How does a small protein hold on to a surface where arginines alternate with greasy side chains? This site on a DUF465 domain-containing protein from Alphaproteobacteria is formed by helices and a connecting loop. A binder has to accommodate its positive charges while covering the leucines, alanines and aromatic rings among them.

The target sequence: MLHALIADAQARLDEARRQLRLAAMNFDVPDEELLELRAKARNVYNELAALDRKKLKKGLFGFLKIG

The starting design, a helical minibinder of 82 residues: MTIKEAVAMGGEKGKKIRKAKKIVDKHMKKAHDTADEMFDELFKIVPGKKASALFDLQLDTYDKLRKKFKGILEKAIELILQ

The predicted pose of the binder on its target:
């Protein structure tokens, strides 16, 4: 379950960066839209980082639970 | 005059402007490809606790590449129209 959430967040981050890159290469895109796309990418990155921290905690507790 | 308006111009100057945009677009894509490859490699070796700063630099790089290539195209258009 957590592994699937991380994979989903990673895929959404990859797509958000791709959309930002395409917009950055399109000179007709207004700066306001670029700012929104940057914010979206950062939000997904923060979500992925939070899931990675949760995975680390579960790994540590799972290691300790083996007994 | 906007880049969009300049690209839509007729005549020989319009043809040159569309060619200039094609050249800039081609090389801008290559620069983004190279930057993406560089950041992918750096993310593999930067500690996870510091990766946020590297991600911020990646986003900043998209902005800087856009500004630089847009400026180059704008200057090329200016020179074509002189």
């Amino acid at each position: 379950m957590l592994h699937a959430l991380i994979a989903d967040a990673q895929a959404r981050l990859d797509e958000a960066r791709r959309q930002l890159r395409l917009a950055a290469m399109n000179f007709d895109v207004p700066d306001e839209e670029l700012l929104e796309l940057r914010a979206k990418a950062r939000n997904v990155y923060n979500e992925l980082a939070a899931l990675d921290r949760k995975k680390l905690k579960k790994g540590l507790f799972g290691f300790l639970k083996i007994g | 005059m906007t880049i969009k308006e300049a690209v839509a111009m007729g005549g020989e100057k319009g043809k040159k402007i569309r060619k200039a945009k094609k050249i800039v677009d081609k090389h801008m894509k290559k620069a983004h490809d190279t930057a993406d490859e560089m950041f992918d490699e750096l993310f593999k070796i930067v500690p996870g606790k510091k990766a946020s700063a590297l991600f911020d630099l990646q986003l900043d790089t998209y902005d800087k590449l856009r500004k630089k290539f847009k400026g180059i195209l704008e200057k090329a258009i200016e020179l074509i129209l002189q």

Every structure here, and every verdict on whether a change helps, hurts or preserves binding, is computed rather than measured. Each candidate is made from the baseline, the best design so far, and compared with it. Residues belong to the binder unless identified as the target's.

Problem: What do D60->E, Y62->R and F69->V do on helix 3?

Solution: Predicted binding is greatly reduced, and no reliable complex emerges. In the baseline, D60 forms a salt bridge with target R38, Y62 rests on target L20 and R21, and F69 grazes target F27. An arginine at 62 plausibly trades ring packing for charge repulsion, though its effect is not isolated.

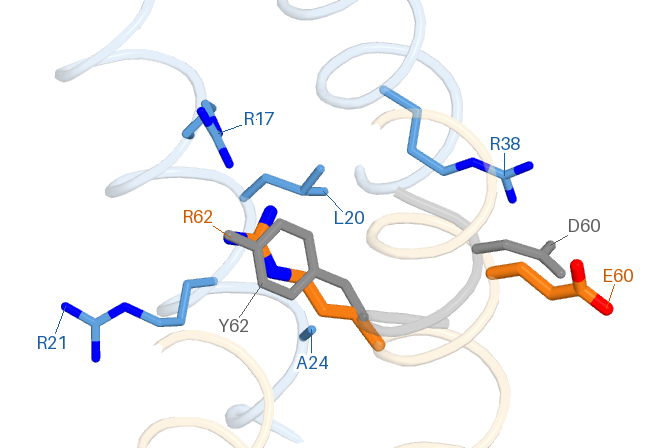
Y62->R and D60->E near target L20, R21 and R38, with old side chains gray, new ones orange and target residues blue. Each close-up shows one of several predicted models, with close polar atoms joined by dashes; the text counts only contacts that most of the models share.

Problem: How do Y62->F and R66->Y fare on the same helix?

Solution: The candidate comes out far behind in the prediction, with its placement uncertain. R66 normally hydrogen bonds to the target backbone at A23, A24, N26 and V29, a network that tyrosine probably cannot reproduce. Phenylalanine keeps the ring at 62 but drops its hydroxyl.

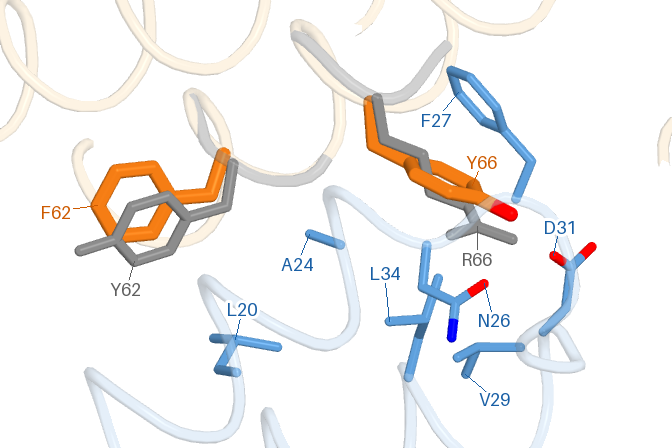
R66->Y and Y62->F beside target L20, A24, N26 and V29.

Problem: What about M28->F on helix 2 with L59->E on helix 3?

Solution: This is a much poorer predicted binder, without a trustworthy pose. M28 originally covers target M25 and F27, while L59 lies against target R38. Glutamate could attract that arginine, but this position may need hydrocarbon to meet its nonpolar stem. The rigid ring at 28 could also fit badly.

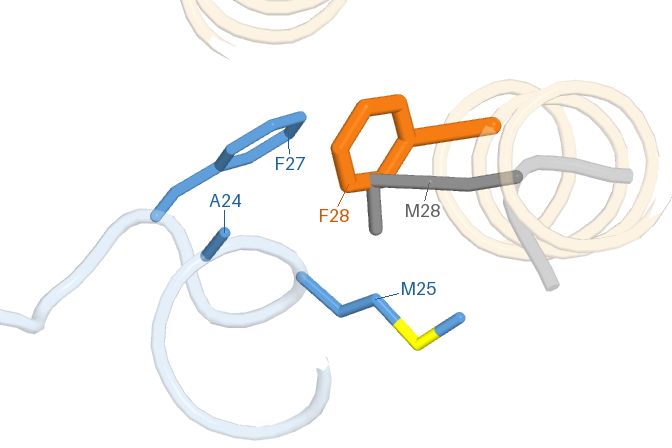
M28->F next to target A24, M25 and F27.

Problem: What follows from K4->Q, A51->Y and D56->E?

Solution: The combination is computed to be strongly unfavorable. Q4 on helix 1 and Y51 on helix 3 turn glancing contacts into packing against target D28 and Y45, respectively, and E56 keeps the salt bridge to target R42. R66 loses its hydrogen bond to target A24, but the contacts hardly explain so large a drop.

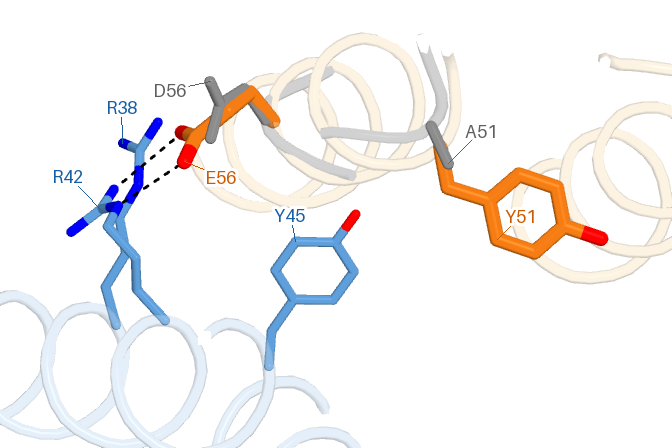
D56->E and A51->Y with target R38, R42 and Y45.

Problem: How does helix 3 respond to L59->K, D63->M and L73->E?

Solution: Predicted binding falls sharply, leaving no dependable model of the interface. The leucines that meet target R38 and F27 both become charged, which may spoil packing and set K59 against a like charge. D63 only skims target R38, and its replacement cannot be judged separately.

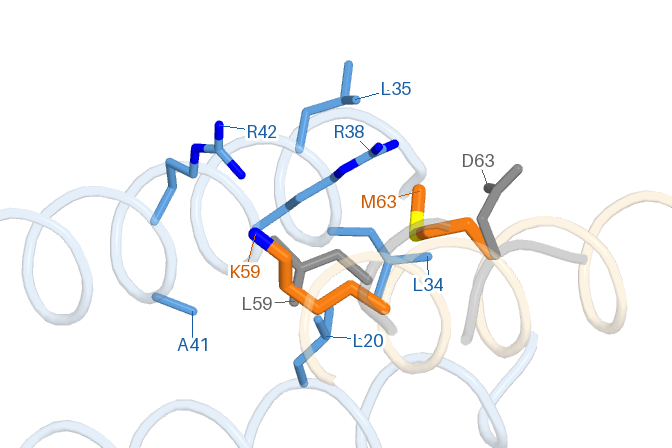
L59->K and D63->M facing target L20, L34 and R38.

Problem: Suppose the changes are D56->E, R66->V and F69->V?

Solution: The candidate lands far behind in the prediction and cannot be placed reliably. Position 56 keeps its charge, but valine cannot make the side-chain hydrogen bonds that R66 offers the target loop. Shrinking both 66 and 69 may also leave that loop poorly covered.

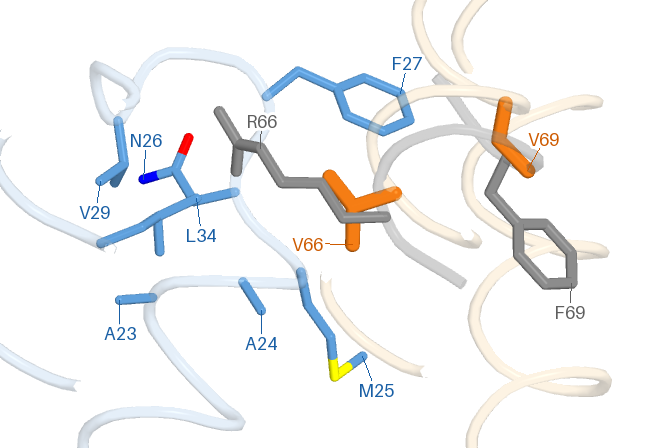
R66->V and F69->V by target A24, N26, F27 and V29.

Problem: Where do F55->Y, D60->G and R66->M leave the design?

Solution: It becomes a much poorer predicted binder. F55 on helix 3 nestles among target L13, R17, A41, R42 and Y45, whereas tyrosine keeps only target L13 and Y45. Glycine gives up the salt bridge to target R38, and M66 lies against target A24, F27 and L34 without the old hydrogen bonds. Q58 swaps its hydrogen bond to target R17 for packing and L59 gains contacts, apparently too little to compensate.

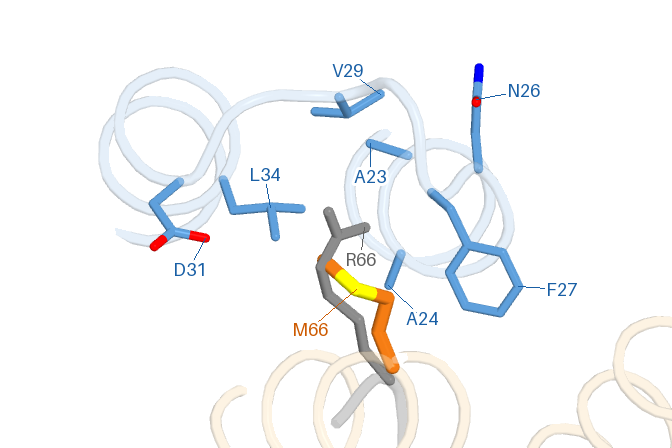
R66->M among target A24, F27 and L34.

Problem: What is the effect of D33->M on helix 2 with F55->V?

Solution: The pair is computed to be highly unfavorable, and its binding geometry is unresolved. Methionine cannot replace the salt bridge from D33 to target R21, and valine is probably too short to span the target's L13 and Y45.

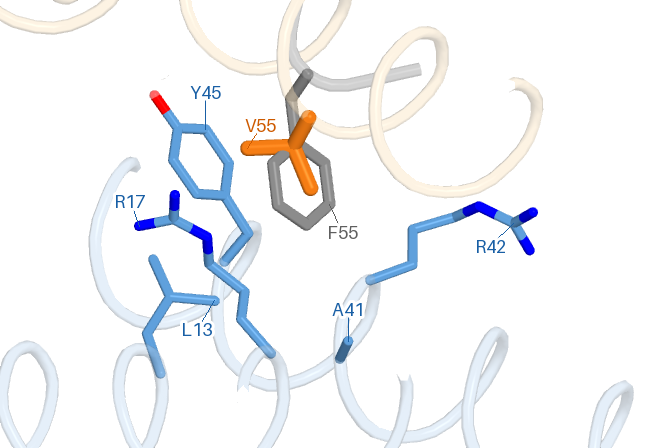
F55->V with target L13, A41 and Y45.

Problem: How does K4->N with Y62->D compare?

Solution: Predicted binding is reduced. N4 gains a hydrogen bond to target D28 and D62 a salt bridge to target R21, but the tyrosine's packing on target L20 and R21 disappears, as does the R66 bond to target A23. New polar contacts seem not to repay those losses.

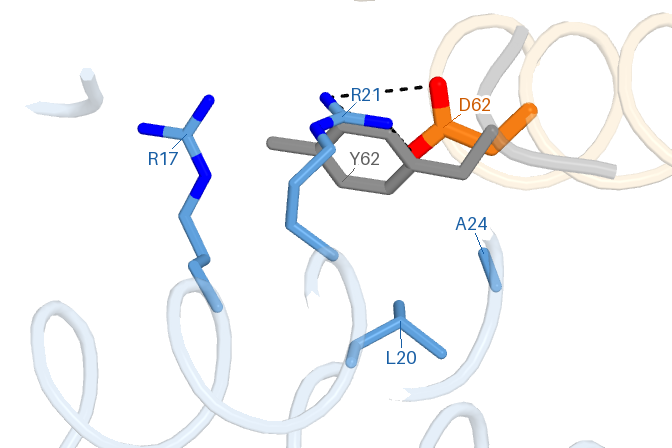
Y62->D near target R17, L20 and R21.

Problem: What happens with M28->K, F55->Y and Y62->F?

Solution: The prediction puts this candidate far behind, with no settled pose. Lysine brings a charge to where methionine covers target M25 and F27, and Y55 adds a hydroxyl to a closely packed spot. Either could be costly to bury, and the hydroxyl lost at 62 may matter too.

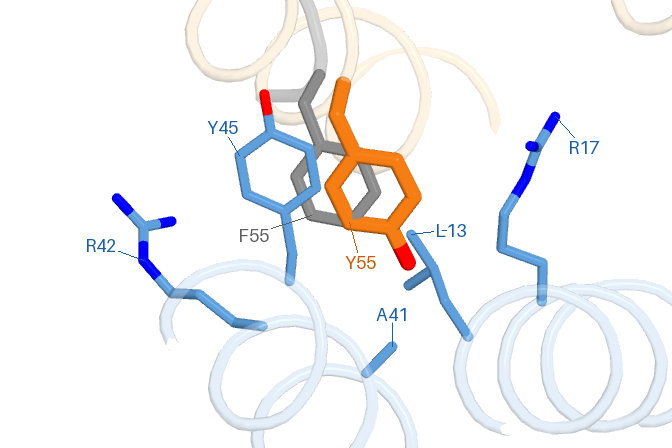
F55->Y amid target L13, R17, A41 and Y45.

Problem: What comes of I3->A on helix 1 and S52->R on helix 3?

Solution: Predicted binding is essentially unchanged, and the baseline stays. Alanine loses the contact with target F27. R52 retains the backbone hydrogen bond and packing with target Y45, adds a hydrogen bond to target N46, and leans on target R42 despite their like charges. Gains and losses may cancel.

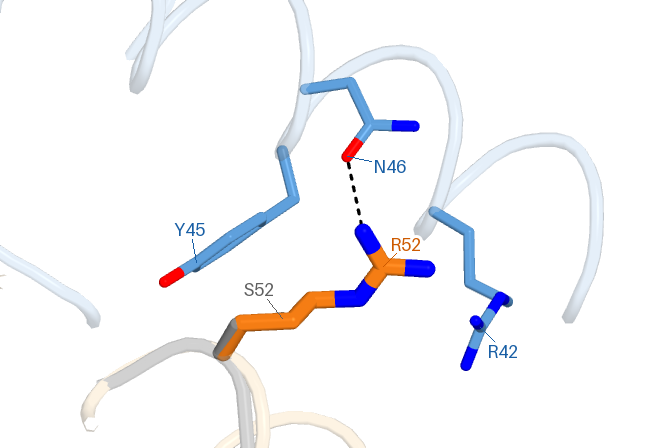
S52->R alongside target R42, Y45 and N46.

Problem: How do F55->Y, F69->L and L73->I play out?

Solution: They yield a far poorer predicted binder whose position on the target is uncertain. Changes at 69 and 73 reshape the surface facing target F27. Y55 again accompanies a large loss, which suggests that its hydroxyl is unwelcome, although it is never tested alone.

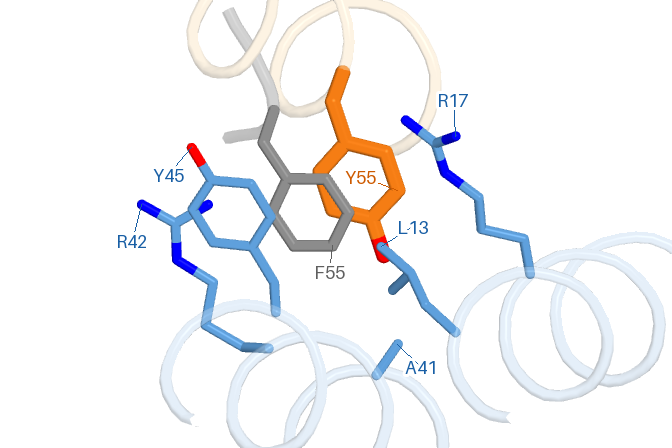
F55->Y beside target L13, R42 and Y45.

Problem: What if H32->D on helix 2 joins L59->W and D60->Y?

Solution: Predicted binding drops steeply, and no credible complex is found. Aspartate removes the ring that lies over target R21 and M25. The bulky aromatics at 59 and 60 may crowd target R38, which also loses its acidic partner.

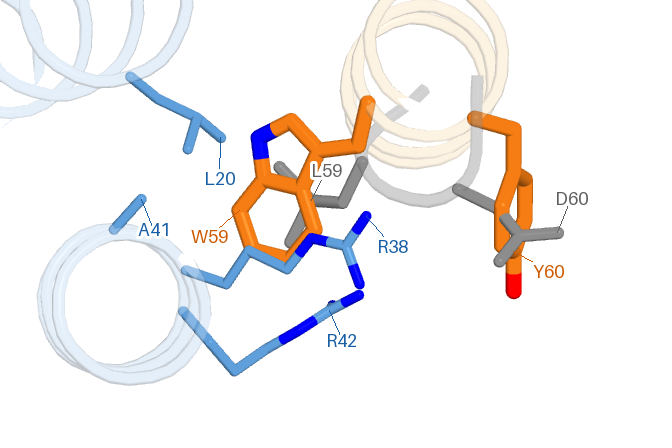
L59->W and D60->Y around target R38, A41 and R42.

Problem: What do S52->T, F55->W and Y62->Q bring?

Solution: The set is computed to be unfavorable. T52 adds a hydrogen bond to target Y45, but W55, despite its size, loses contact with target R42 and Y45. Q62 touches target L20 and A24, and neither it nor H32 now packs against target R21. Poorer aromatic packing is a plausible cause.

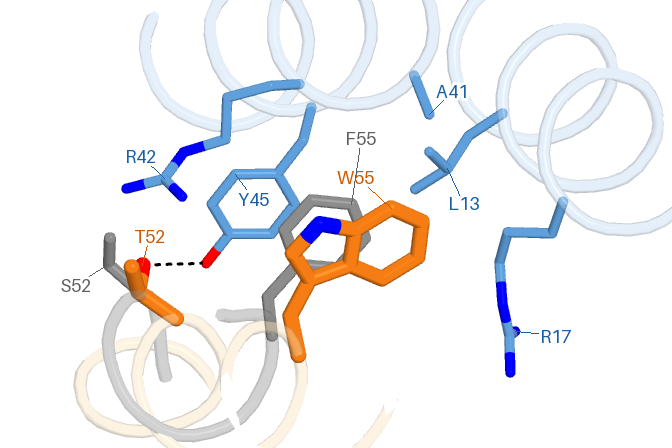
F55->W and S52->T with target L13, R17, A41 and Y45.

Problem: How does the design take D40->E on helix 2, A51->R and F55->I?

Solution: It comes out far behind in the prediction. E40 and R51 only brush the target. Isoleucine reaches target L13 and Y45 but misses target R17, A41 and R42, and S52 loses its backbone hydrogen bond to target Y45. Being hydrophobic may not be enough at 55.

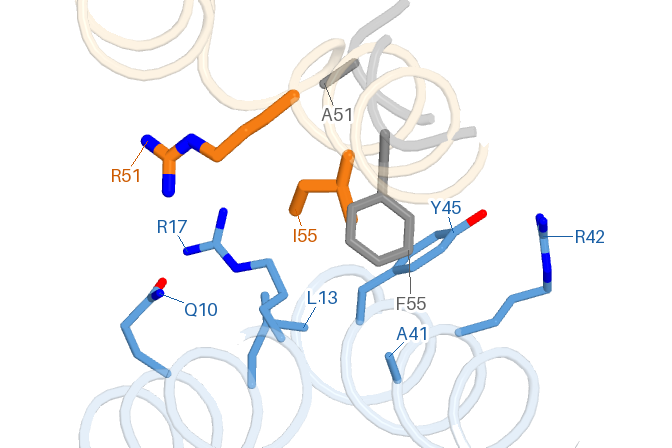
F55->I and A51->R near target Q10, L13 and Y45.

Problem: What results from H32->Y and R66->Q?

Solution: This is a poorer predicted binder. Y32 stays on target R21 but leaves target M25, while Q66 retains only packing against target A24. F55 also slips off target R17. The loosened hold on the target loop probably contributes.

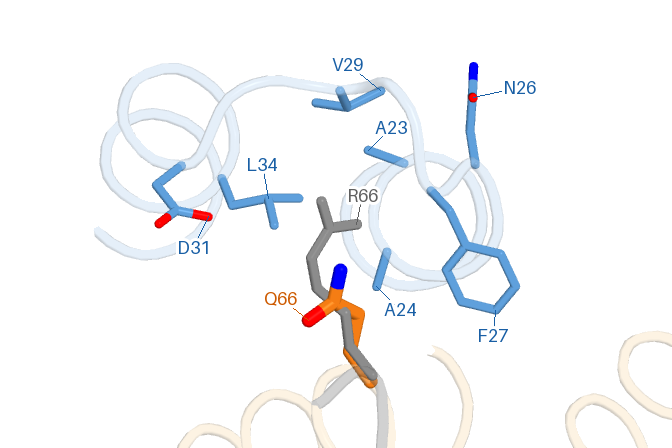
R66->Q facing target A23, A24, N26 and V29.

Problem: What about L59->K and K70->P, both on helix 3?

Solution: Predicted binding is severely reduced, with no reliable pose to inspect. Lysine again puts a positive charge near target R38. Proline replaces a side chain that touches target F27 and, lacking a backbone NH, may distort the helix.

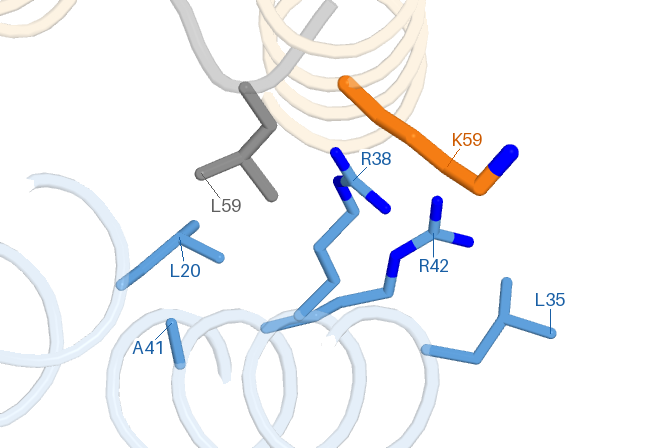
L59->K beside target L20, R38 and R42.

Problem: How do H32->F on helix 2 and K68->H on helix 3 fare?

Solution: Predicted binding is improved, and both changes enter the baseline. F32 keeps the histidine's contacts with target R21 and M25 and adds target A24. A nonpolar ring should suit this patch of methyl group, methionine and arginine stem. Position 68 has no lasting target contact before or after, so F32 is the likelier contributor, though the two are not separated.

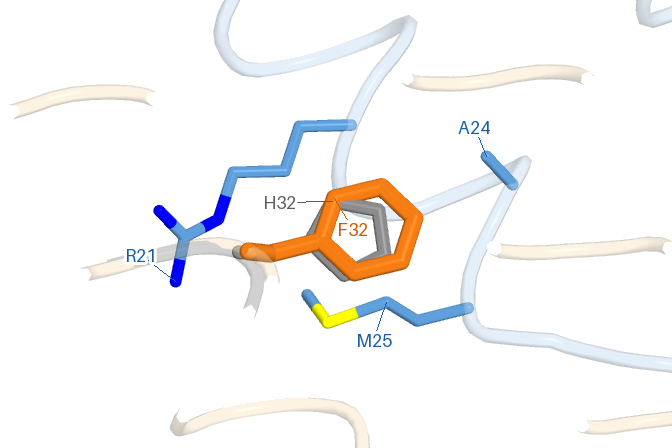
H32->F against target R21, A24 and M25.

Problem: What happens with I45->V on helix 2, plus D63->L and R66->H on helix 3?

Solution: The candidate comes out ahead in the prediction, and all three changes are kept. Where D63 only skims target R38, leucine packs against target L34 and R38. H66 keeps just the target A24 hydrogen bond from the arginine's network, while resting on target A24, F27 and L34. Position 45 remains out of steady contact.

Elsewhere, D56 gains a salt bridge to target R38, S52 hydrogen bonds to target R42, and K29 no longer sits close to the like charge of target R21. F55 and Q58 lose contacts with target R17. Broader packing and better charge pairing may outweigh the lost bonds, but no single change can claim the gain.

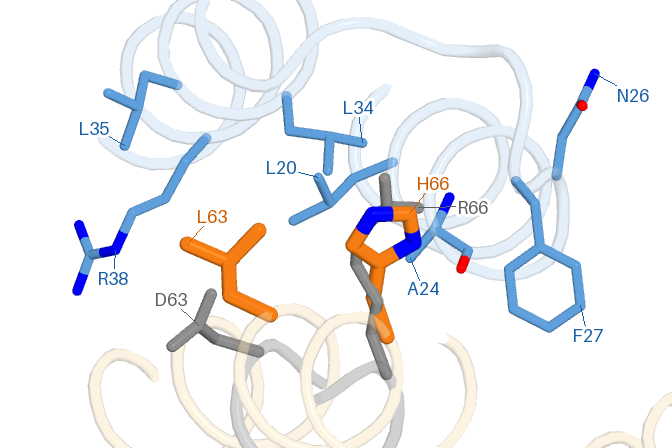
R66->H and D63->L with target A24, F27, L34 and R38.

That candidate is the best overall and a far better predicted binder than the start. It carries H32->F, I45->V, D63->L, R66->H and K68->H.

The final sequence: MTIKEAVAMGGEKGKKIRKAKKIVDKHMKKAFDTADEMFDELFKVVPGKKASALFDLQLDTYLKLHKHFKGILEKAIELILQ

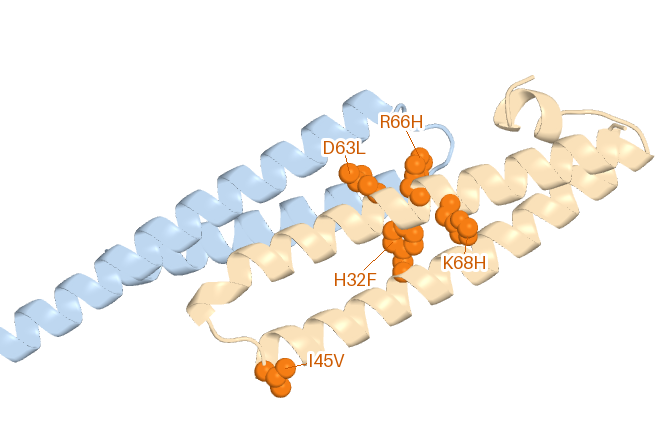
The final complex, with the target pale blue, the binder pale orange and side chains that differ from the start as orange spheres.

For this target, the predictions favor close nonpolar packing bordered by acids, though every lesson comes from changes made in groups. Aspartates at 33 and 36 pair with target R21, and those at 56 and 60 serve target R38, with D56 also reaching target R42. Phenylalanine at 32 covers target R21, A24 and M25, phenylalanine at 55 fits among target L13, A41 and Y45, and tyrosine at 62 lies across target R17, L20 and R21. Leucines at 59 and 63 pack against target R38, while I3, V24, M28, F69, K70 and L73 surround target F27.

At 66, the favored designs carry arginine or histidine, which both pack against the target and hydrogen bond to its backbone. The predictions disfavor candidates that give up that bonding, put charges at 28, 59 or 73, remove the acids at 33 or 60, or replace F55 or Y62, even with close chemical relatives.